# Mutations in a minibinder against an Archaeoglobales transposase InsH N-terminal domain-containing protein

The target was a transposase InsH N-terminal domain-containing protein from Archaeoglobales, possibly one domain of it.

Target sequence: MQIPLAVDPNDYRWQLLKEILKIFEMRKTKKIIAKFTSPIKTAINCLKVVITSMFFSTRISHVVDELERRSELREFLGVEEVPKTACIFSFLSRFNLNSFTAMILRILNSVTRRRQRNTRLIVDCILVLTSTGSGNL

Starting binder sequence: MDEDEKEDKKEIKKYGPFFILLIKLIKAKIKIIKKVGDKEKREKMIKIIKEVMKEIIEKEKKKVDKLPESKDTKEYKKLIKEAEKFLD

In silico complex, binder last:
């Protein structure tokens, strides 16, 4: 499987991926990441690469190569510094995924009460792809 | 086993649990959507996100089905079955 040749901001798949990756940029998420590893910036970029590889069902090495080659992809996904593949493998060996997942899900449940505007934007973008424009601005 | 198959096997062994993280993050976004808009808009959005999630799961299933059966592929198939429970 390969990452599509062009980022489509109106594509529901691309917007969903972007919003999933933004979870790792949240202040409370950064605090949780800091409990498991440092430096936090590298860990966030590693998480983004791994999640992107799973999202497109492709190899981590392919995602790294594409991010290094495509500035538009880096900008869209928020990966300014592309971690080397070896760095990603080292991160994965140290990261306590089960504890991290539980803590992130608790944060996401609490945020739904306070961050509805951000959630509405994601939802409106997805609706544009499936409706006759009721969410289109 | 060719080089693509070797890399897929290595990734399934080390990174399979991150696939579950992805599915759980998508499900958490569905939960947020349930609190936004009217019922009809919510149901449309949830349906689309579930279709994206189903596509991701199907691609991972095809990847693992092409690999020789092993302890690692059996464990990954269990993770896929767990992820499929989120589609209902």
């Amino acid at each position: 499987m390969q990452i599509p040749l062009a980022v489509d901001p109106n594509d529901y798949r691309w917007q969903l991926l972007k919003e999933i990756l933004k979870i790792f940029e949240m202040r409370k998420t950064k605090k949780i990441i800091a409990k498991f590893t440092s430096p936090i910036k590298t860990a966030i970029n590693c998480l983004k690469v791994v999640i992107t590889s799973m999202f497109f069902s492709t190899r981590i090495s392919h995602v790294v190569d594409e991010l290094e080659r495509r500035s538009e992809l880096r900008e869209f996904l928020g990966v300014e510094e592309v971690p080397k593949t070896a760095c990603i493998f080292s991160f994965l060996s140290r990261f306590n995924l089960n504890s991290f997942t539980a803590m992130i899900l608790r944060i996401l449940n609490s945020v739904t009460r306070r961050r509805q505007r951000n959630t509405r934007l994601i939802v409106d973008c997805i609706l544009v792809l499936t409706s006759t424009g009721s969410g289109n601005l | 086993m060719d080089e693509d198959e070797k890399e897929d096997k290595k990734e399934i062994k080390k990174y399979g649990p991150f696939f579950i993280l992805l599915i759980k993050l998508i499900k958490a976004k569905i939960k947020i959507i349930k609190k936004v808009g009217d019922k009809e808009k919510r149901e449309k959005m949830i349906k689309i996100i579930k279709e994206v999630m189903k596509e991701i799961i199907e691609k991972e299933k095809k990847k693992v089905d092409k690999l020789p059966e092993s302890k690692d592929t059996k464990e990954y198939k269990k993770l896929i079955k767990e992820a499929e429970k989120f589609l209902d």

All structures and outcomes were predicted computationally, and none was tested experimentally.

## D8N and Y15F

The D8N/Y15F variant scored far below the starting design, which remained the incumbent. In the binder's first helix, Asp8 had formed a salt bridge with target Arg59, and Tyr15 had rested on target Met54 and Ile60. The mutations removed a charge and a hydroxyl, but the variant could not be placed reliably, and either loss may have mattered.

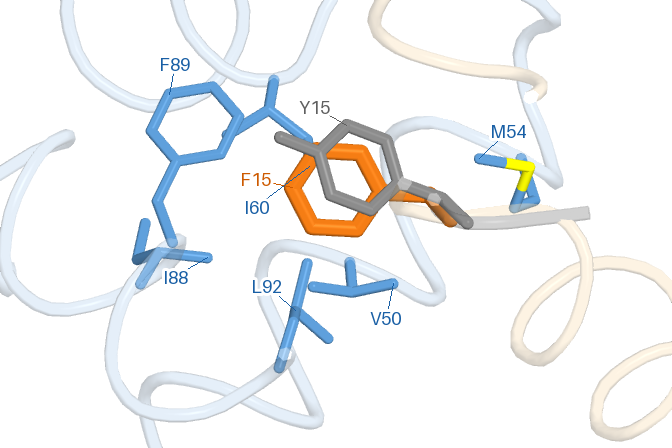
Y15F overlaid on the earlier pose, with the old side chain gray, the new one orange, and target residues including Met54 and Ile60 blue. Here and below, any dashes link polar atoms that lie close in one sampled model; the text goes by what most predictions agree on, which may be fewer bonds.

## E11D and K35A

E11D with K35A outperformed the starting design in silico and became the incumbent. Binder Glu11 had touched target Arg59 and hydrogen-bonded to the Ile60 backbone, whereas the shorter aspartate made no steady contact in this model. Binder position 35 exchanged target Thr112 for Gln116. Two further polar bonds to target Arg59 disappeared, so the contacts did not readily explain the gain.

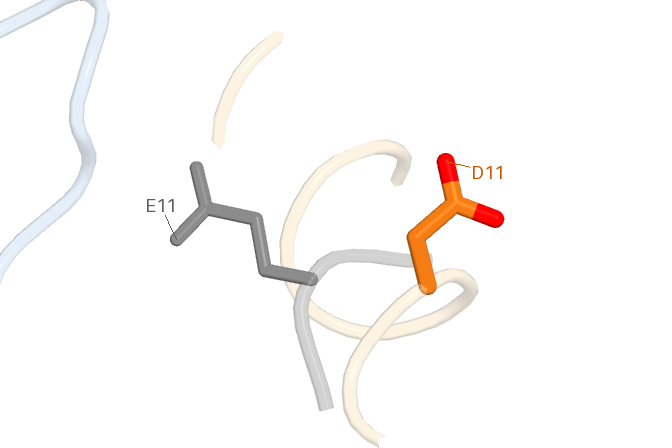
E11D, with the old binder overlaid on the new pose and no target residue near enough to draw.

## D4E and Y15M

D4E with Y15M scored about level with the incumbent and was not retained. Binder Glu4 formed a salt bridge with target Arg59, which the aspartate had only grazed. Binder Met15 kept target Leu92 and traded Phe89 for Val50, Met54 and Ile60. The added contacts brought no net benefit.

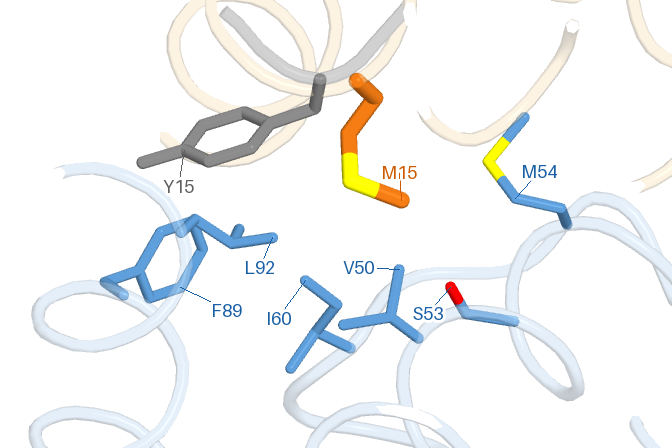
Y15M among target Val50, Met54, Ile60, Phe89 and Leu92.

## E5T and K59F

The E5T/K59F variant was a poorer predicted binder than the incumbent. Binder position 5 had no stable target contact before or after, and Phe59, in the second helix, lay against target Ser57 as the lysine had. An aromatic ring may have suited this polar neighbor less well.

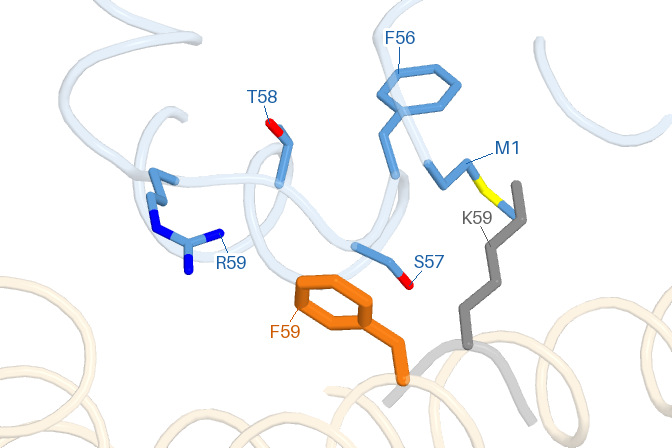
K59F near target Met1, Ser57 and Thr58.

## A35L and I56T

Together, A35L and I56T were predicted to diminish binding greatly. Binder Leu35 reached target Thr112 and Arg115 as well as Gln116. Binder Thr56 kept the isoleucine's contact with target Phe55 and added a hydrogen bond to its backbone. Lost hydrophobic surface beside that ring may have outweighed these additions, although neither mutation was tested alone.

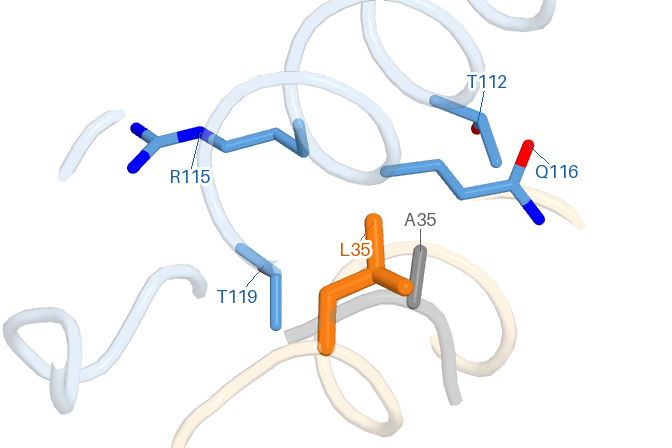
A35L beside target Thr112, Arg115 and Gln116.

## E5S and K59Y

E5S with K59Y was inferior to the incumbent by the score. Binder position 5 stayed off the interface, while Tyr59 touched target Thr58 in addition to Ser57. Among other changes, binder Leu21 lost target Ile51 and binder Leu22 lost target Phe55, suggesting a cost to the central hydrophobic packing.

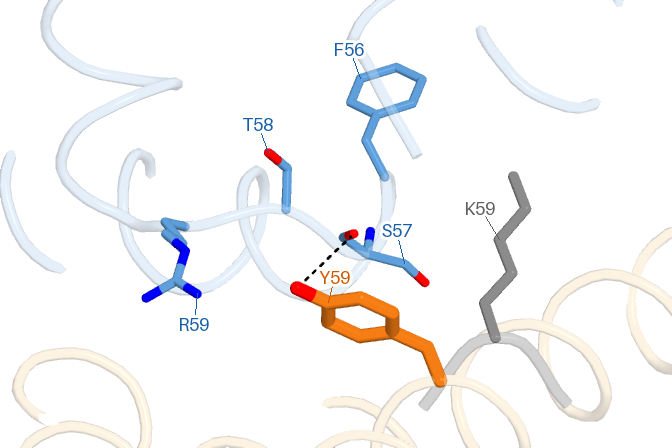
K59Y beside target Ser57 and Thr58.

## M1V and L22N

The M1V/L22N variant heavily underperformed in silico. Binder Met1 had made no steady contact, but Leu22 had nestled against target Ile51, Met54 and Phe55. No reliable arrangement emerged for the variant. Burying a polar amide in that hydrophobic patch was the likelier, though unproven, cause.

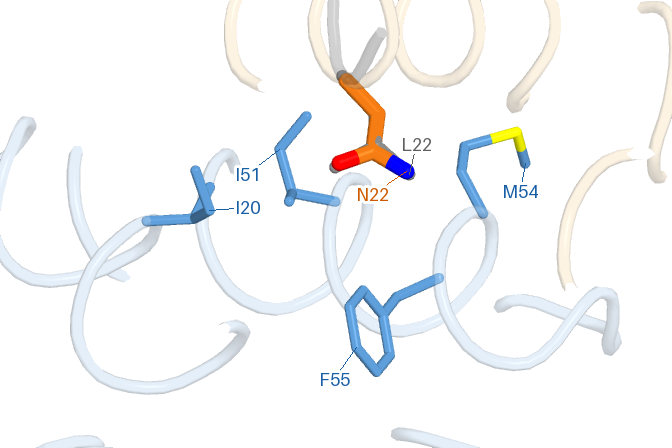
L22N overlaid on the earlier pose, with target Ile20, Ile51, Met54 and Phe55.

## M45R and E60N

M45R with E60N was predicted to boost binding, and both were carried forward. Binder Arg45 brushed target Glu19, where methionine had made no steady contact. The hydrogen bond from binder position 60 moved from target Ser57 to the Met54 backbone. An amide can donate to a backbone carbonyl, which a carboxylate cannot, but the positive charge near target Glu19 may also have helped.

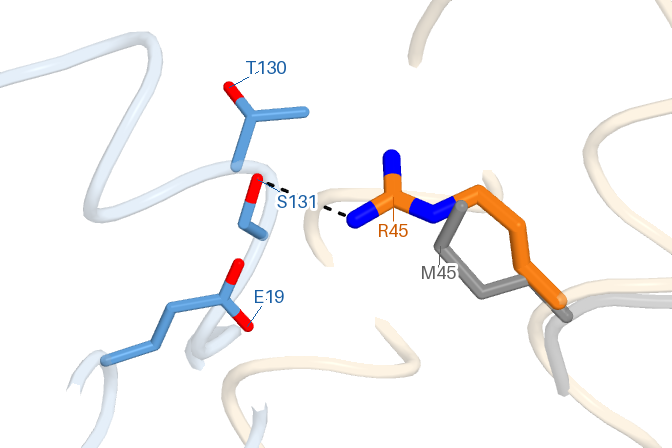
M45R near target Glu19, Thr130 and Ser131.

## K10R

K10R scored above the incumbent and replaced it. Binder Lys10 had leaned on target Phe89, whereas the arginine had no consistent partner in this model. The gain belonged to this single mutation, but the contacts left it unexplained.

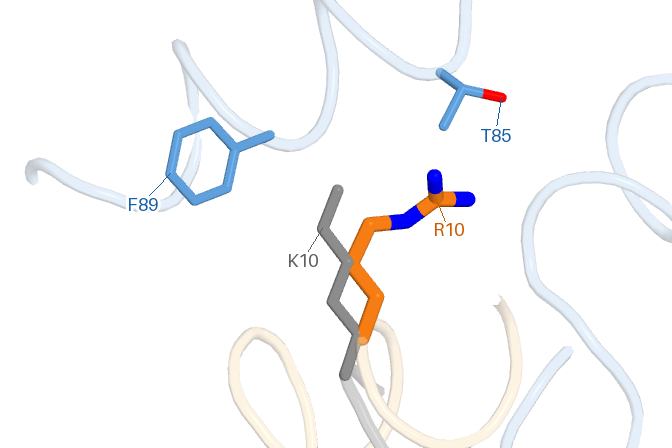
K10R near target Thr85 and Phe89.

## R10F and L25V

The R10F/L25V variant was a much poorer predicted binder. Binder Phe10, like the arginine, found no steady partner. Binder Leu25 had touched target Ile20, Ile23 and Phe24, and the shorter valine no longer reached Phe24. The binder shifted and lost polar bonds to target Arg59, Ile60 and Ser61, possibly because the hydrophobic site was underfilled.

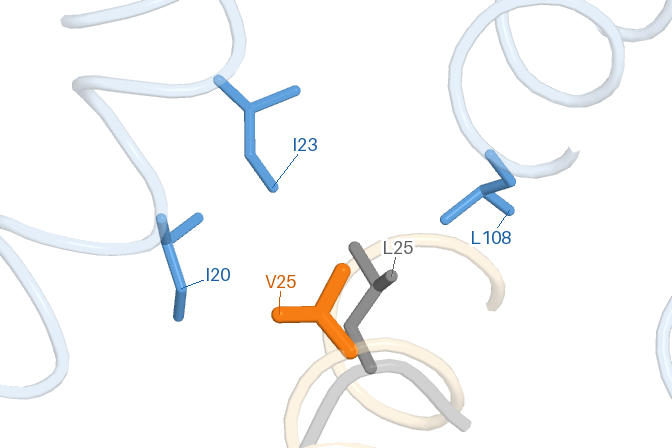
L25V near target Ile20, Ile23 and Leu108, with the old binder overlaid on the new pose.

## F18Y

F18Y alone was far inferior by the score. The binder's ring kept target Val50 and Leu92 but exchanged Phe95 and Leu97 for Leu47 and Phe100 as the pose changed. The added hydroxyl showed no hydrogen bond to the target, which may have made it costly to bury in this sequence background.

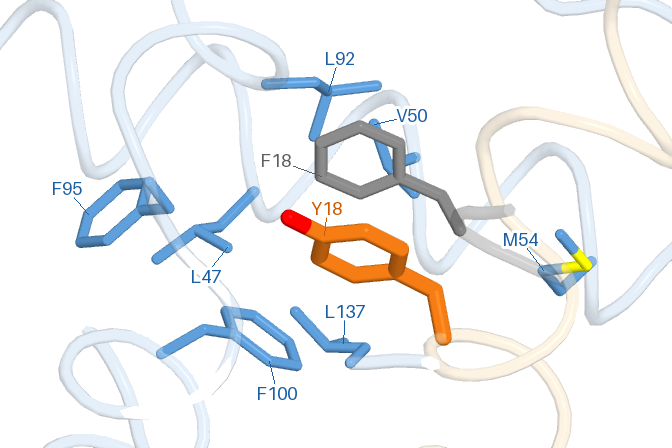
F18Y among target Leu47, Val50, Leu92, Phe95 and Phe100.

## L25I

L25I underperformed the incumbent in silico. Binder Ile25 kept target Ile20 and gained Leu108, but lost Ile23 and Phe24. Since the two side chains are equal in size, shape probably mattered: isoleucine, like valine, branches next to the backbone, and neither reached target Phe24.

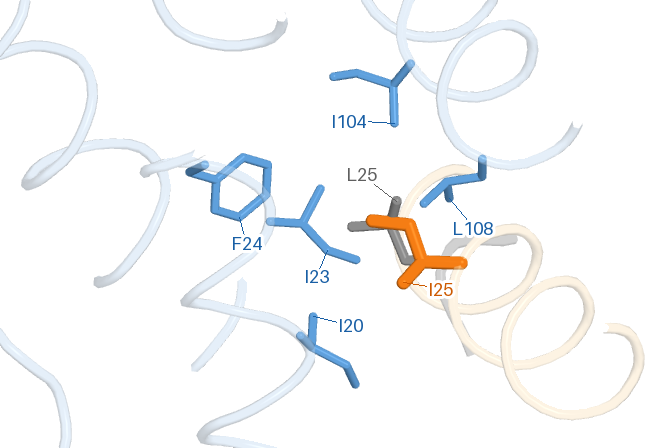
L25I among target Ile20, Ile23, Phe24 and Leu108.

## K29R and K41R

K29R with K41R scored far below the incumbent. Binder Arg29 retained the salt bridge to target Glu19 but not the lysine's packing against it, and binder position 41 lost a marginal contact with target Ser134. The pose shifted although both charges were conserved, hinting that a bulkier guanidinium fitted poorly at one site or both.

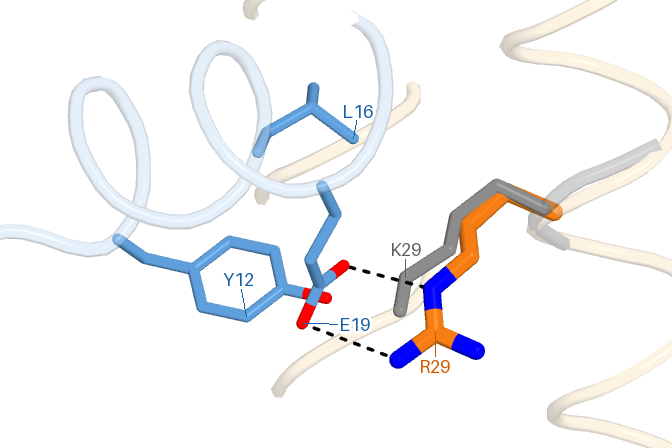
K29R near target Tyr12, Leu16 and Glu19, with the old binder overlaid on the new pose.

## I26L and I49L

I26L and I49L together were predicted to diminish binding sharply. Both binder positions kept target Leu16, but the first lost Ile20 and the second gained Tyr12. The binder moved, giving up hydrogen bonds to target Ile60 and Ser61. Altered branching may have changed how its two helices sat on the target.

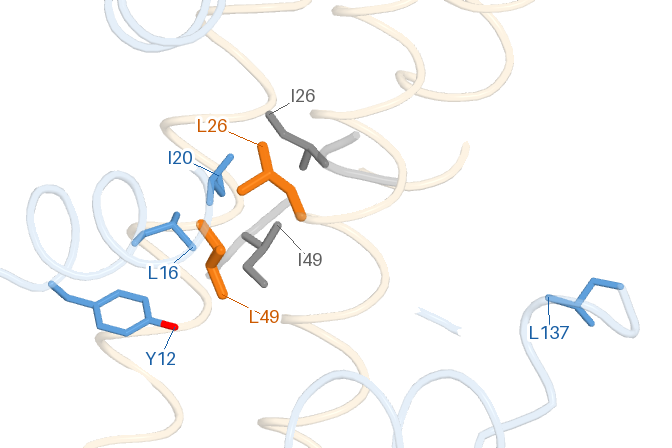
I26L and I49L beside target Tyr12, Leu16 and Ile20.

## P17R and K44R

The P17R/K44R variant underperformed in silico by a wide margin. Binder Pro17 had grazed target Leu97, whereas the arginine lay on target Phe100; binder position 44 remained without a steady contact. In the shifted pose, binder Phe18 lost target Phe95 and Leu97, a plausible source of the penalty.

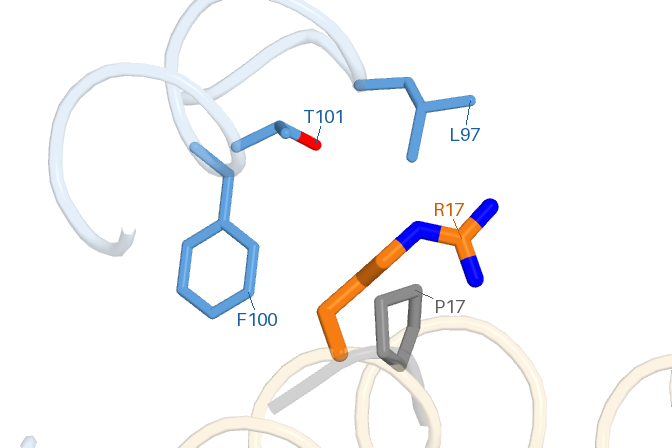
P17R near target Leu97, Phe100 and Thr101, with the old binder overlaid on the new pose.

## A35V and V36P

A35V with V36P gave a far poorer predicted binder. Binder Ala35 had touched target Gln116, and Val36, in the following loop, had touched target Arg115. The variant had no dependable pose. A β-branched residue followed by proline may have distorted the end of the first helix.

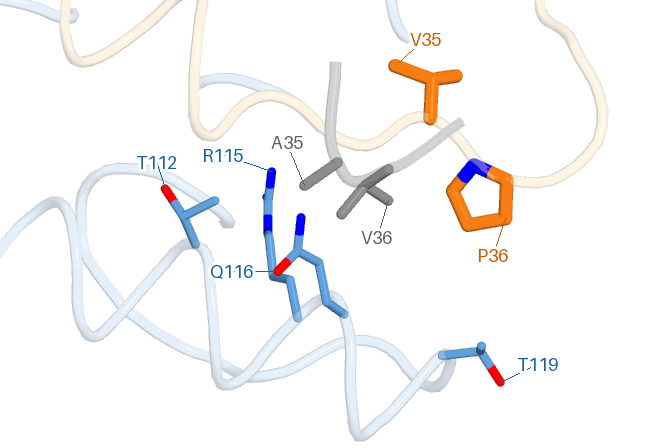
A35V and V36P overlaid on the earlier pose, near target Arg115 and Gln116.

## I49M

I49M scored far below the incumbent. Binder Met49 touched target Leu16 as the isoleucine had, so the local contact did not explain the loss. The binder was displaced, however: its Asp11 lost a hydrogen bond to the target Ile60 backbone, present in the incumbent, and its Phe18 left target Phe95 and Leu97.

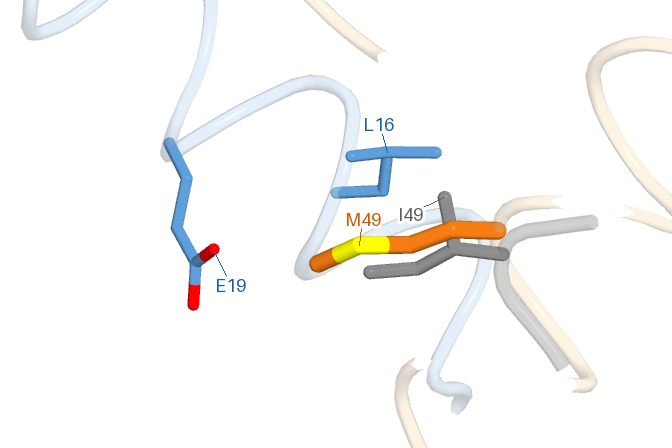
I49M near target Leu16 and Glu19, with the old binder overlaid on the new pose.

## P17R and F18Y

P17R with F18Y was superior by the score and became the incumbent. Binder Arg17 settled against target Leu97, which proline had only brushed. Binder Tyr18 kept the phenylalanine's contacts with target Val50, Leu92, Phe95 and Leu97, and added a hydrogen bond to the Leu92 backbone. Binder Asn60 also gained one to target Ser57.

Both mutations had appeared in much poorer variants, F18Y alone and P17R with K44R. Their effects therefore seemed interdependent, with the arginine perhaps favoring a pose in which the tyrosine hydroxyl had a partner.

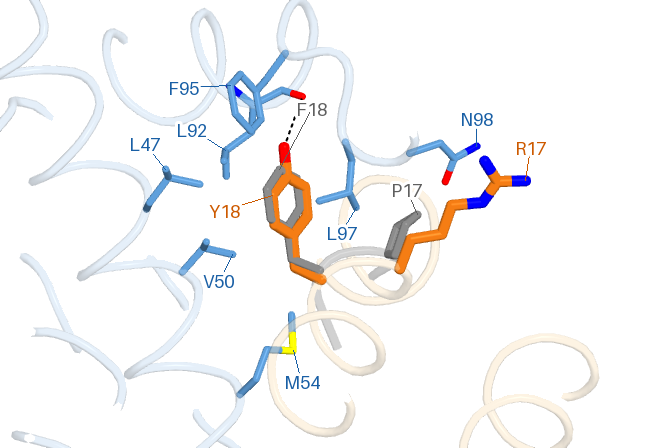
P17R and F18Y among target Val50, Leu92, Phe95 and Leu97.

## V36Q

V36Q left predicted binding essentially unchanged and was not kept. Binder Gln36 lay more fully against target Arg115 than the valine had, but this loop contact brought no evident advantage.

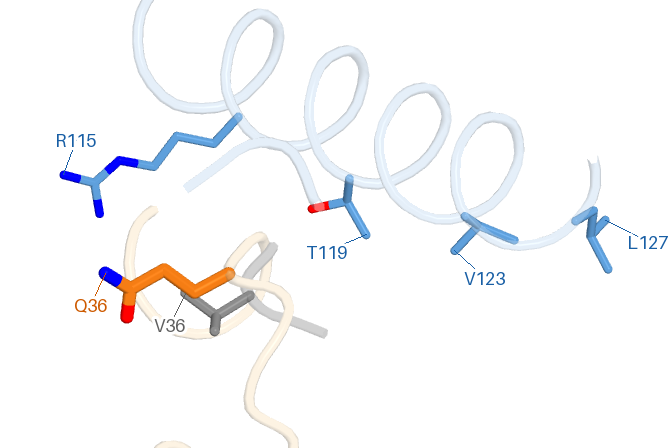
V36Q near target Arg115 and Thr119.

## E11D, K35A, M45R, E60N, K10R, P17R and F18Y combined

The best design carried these seven mutations and scored far above the start, with a confidently predicted interface.

Final binder sequence: MDEDEKEDKRDIKKYGRYFILLIKLIKAKIKIIKAVGDKEKREKRIKIIKEVMKEIIEKNKKKVDKLPESKDTKEYKKLIKEAEKFLD

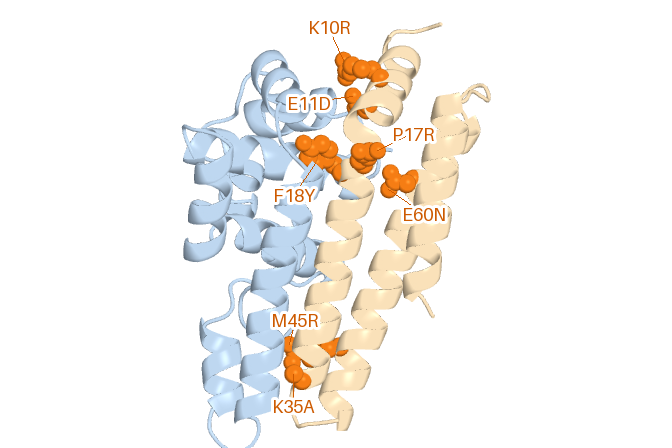
The final complex, with the target pale blue, the binder pale orange and side chains differing from the start as orange spheres.

The predictions favored a hydrophobic face on the binder's first helix, with Leu21 and Leu22 covering target Ile51, Met54, Phe55 and Leu97, and binder Leu25 reaching target Ile20, Ile23 and Phe24. An aromatic ring at binder position 18 filled the site around target Leu92 and Phe95, with tyrosine favored only alongside binder Arg17. Binder Ile26, Ile49, Val52 and Ile56 extended the packing across target Ile20, Leu16 and Phe55.

Polar side chains bordered this face. In the final model, binder Asp4 and Glu7 paired with target Arg59, binder Lys29 with target Glu19, and binder Glu55 with target Arg13. The short binder residues Asp11 and Asn60 bonded to the target backbone at Ile60 and Met54, respectively, while binder Arg10 rested on target Phe89.

The predictions disfavored β-branching at binder position 25 and methionine at 49. Less certainly, because the mutations came in pairs, they disfavored polar residues at binder positions 22 and 56, aromatics at 59, leucine at 26, arginine at 29 and proline at 36, as well as D8N with Y15F. Extra peripheral contacts did not reliably help, and every variant that displaced the binder scored far below its incumbent.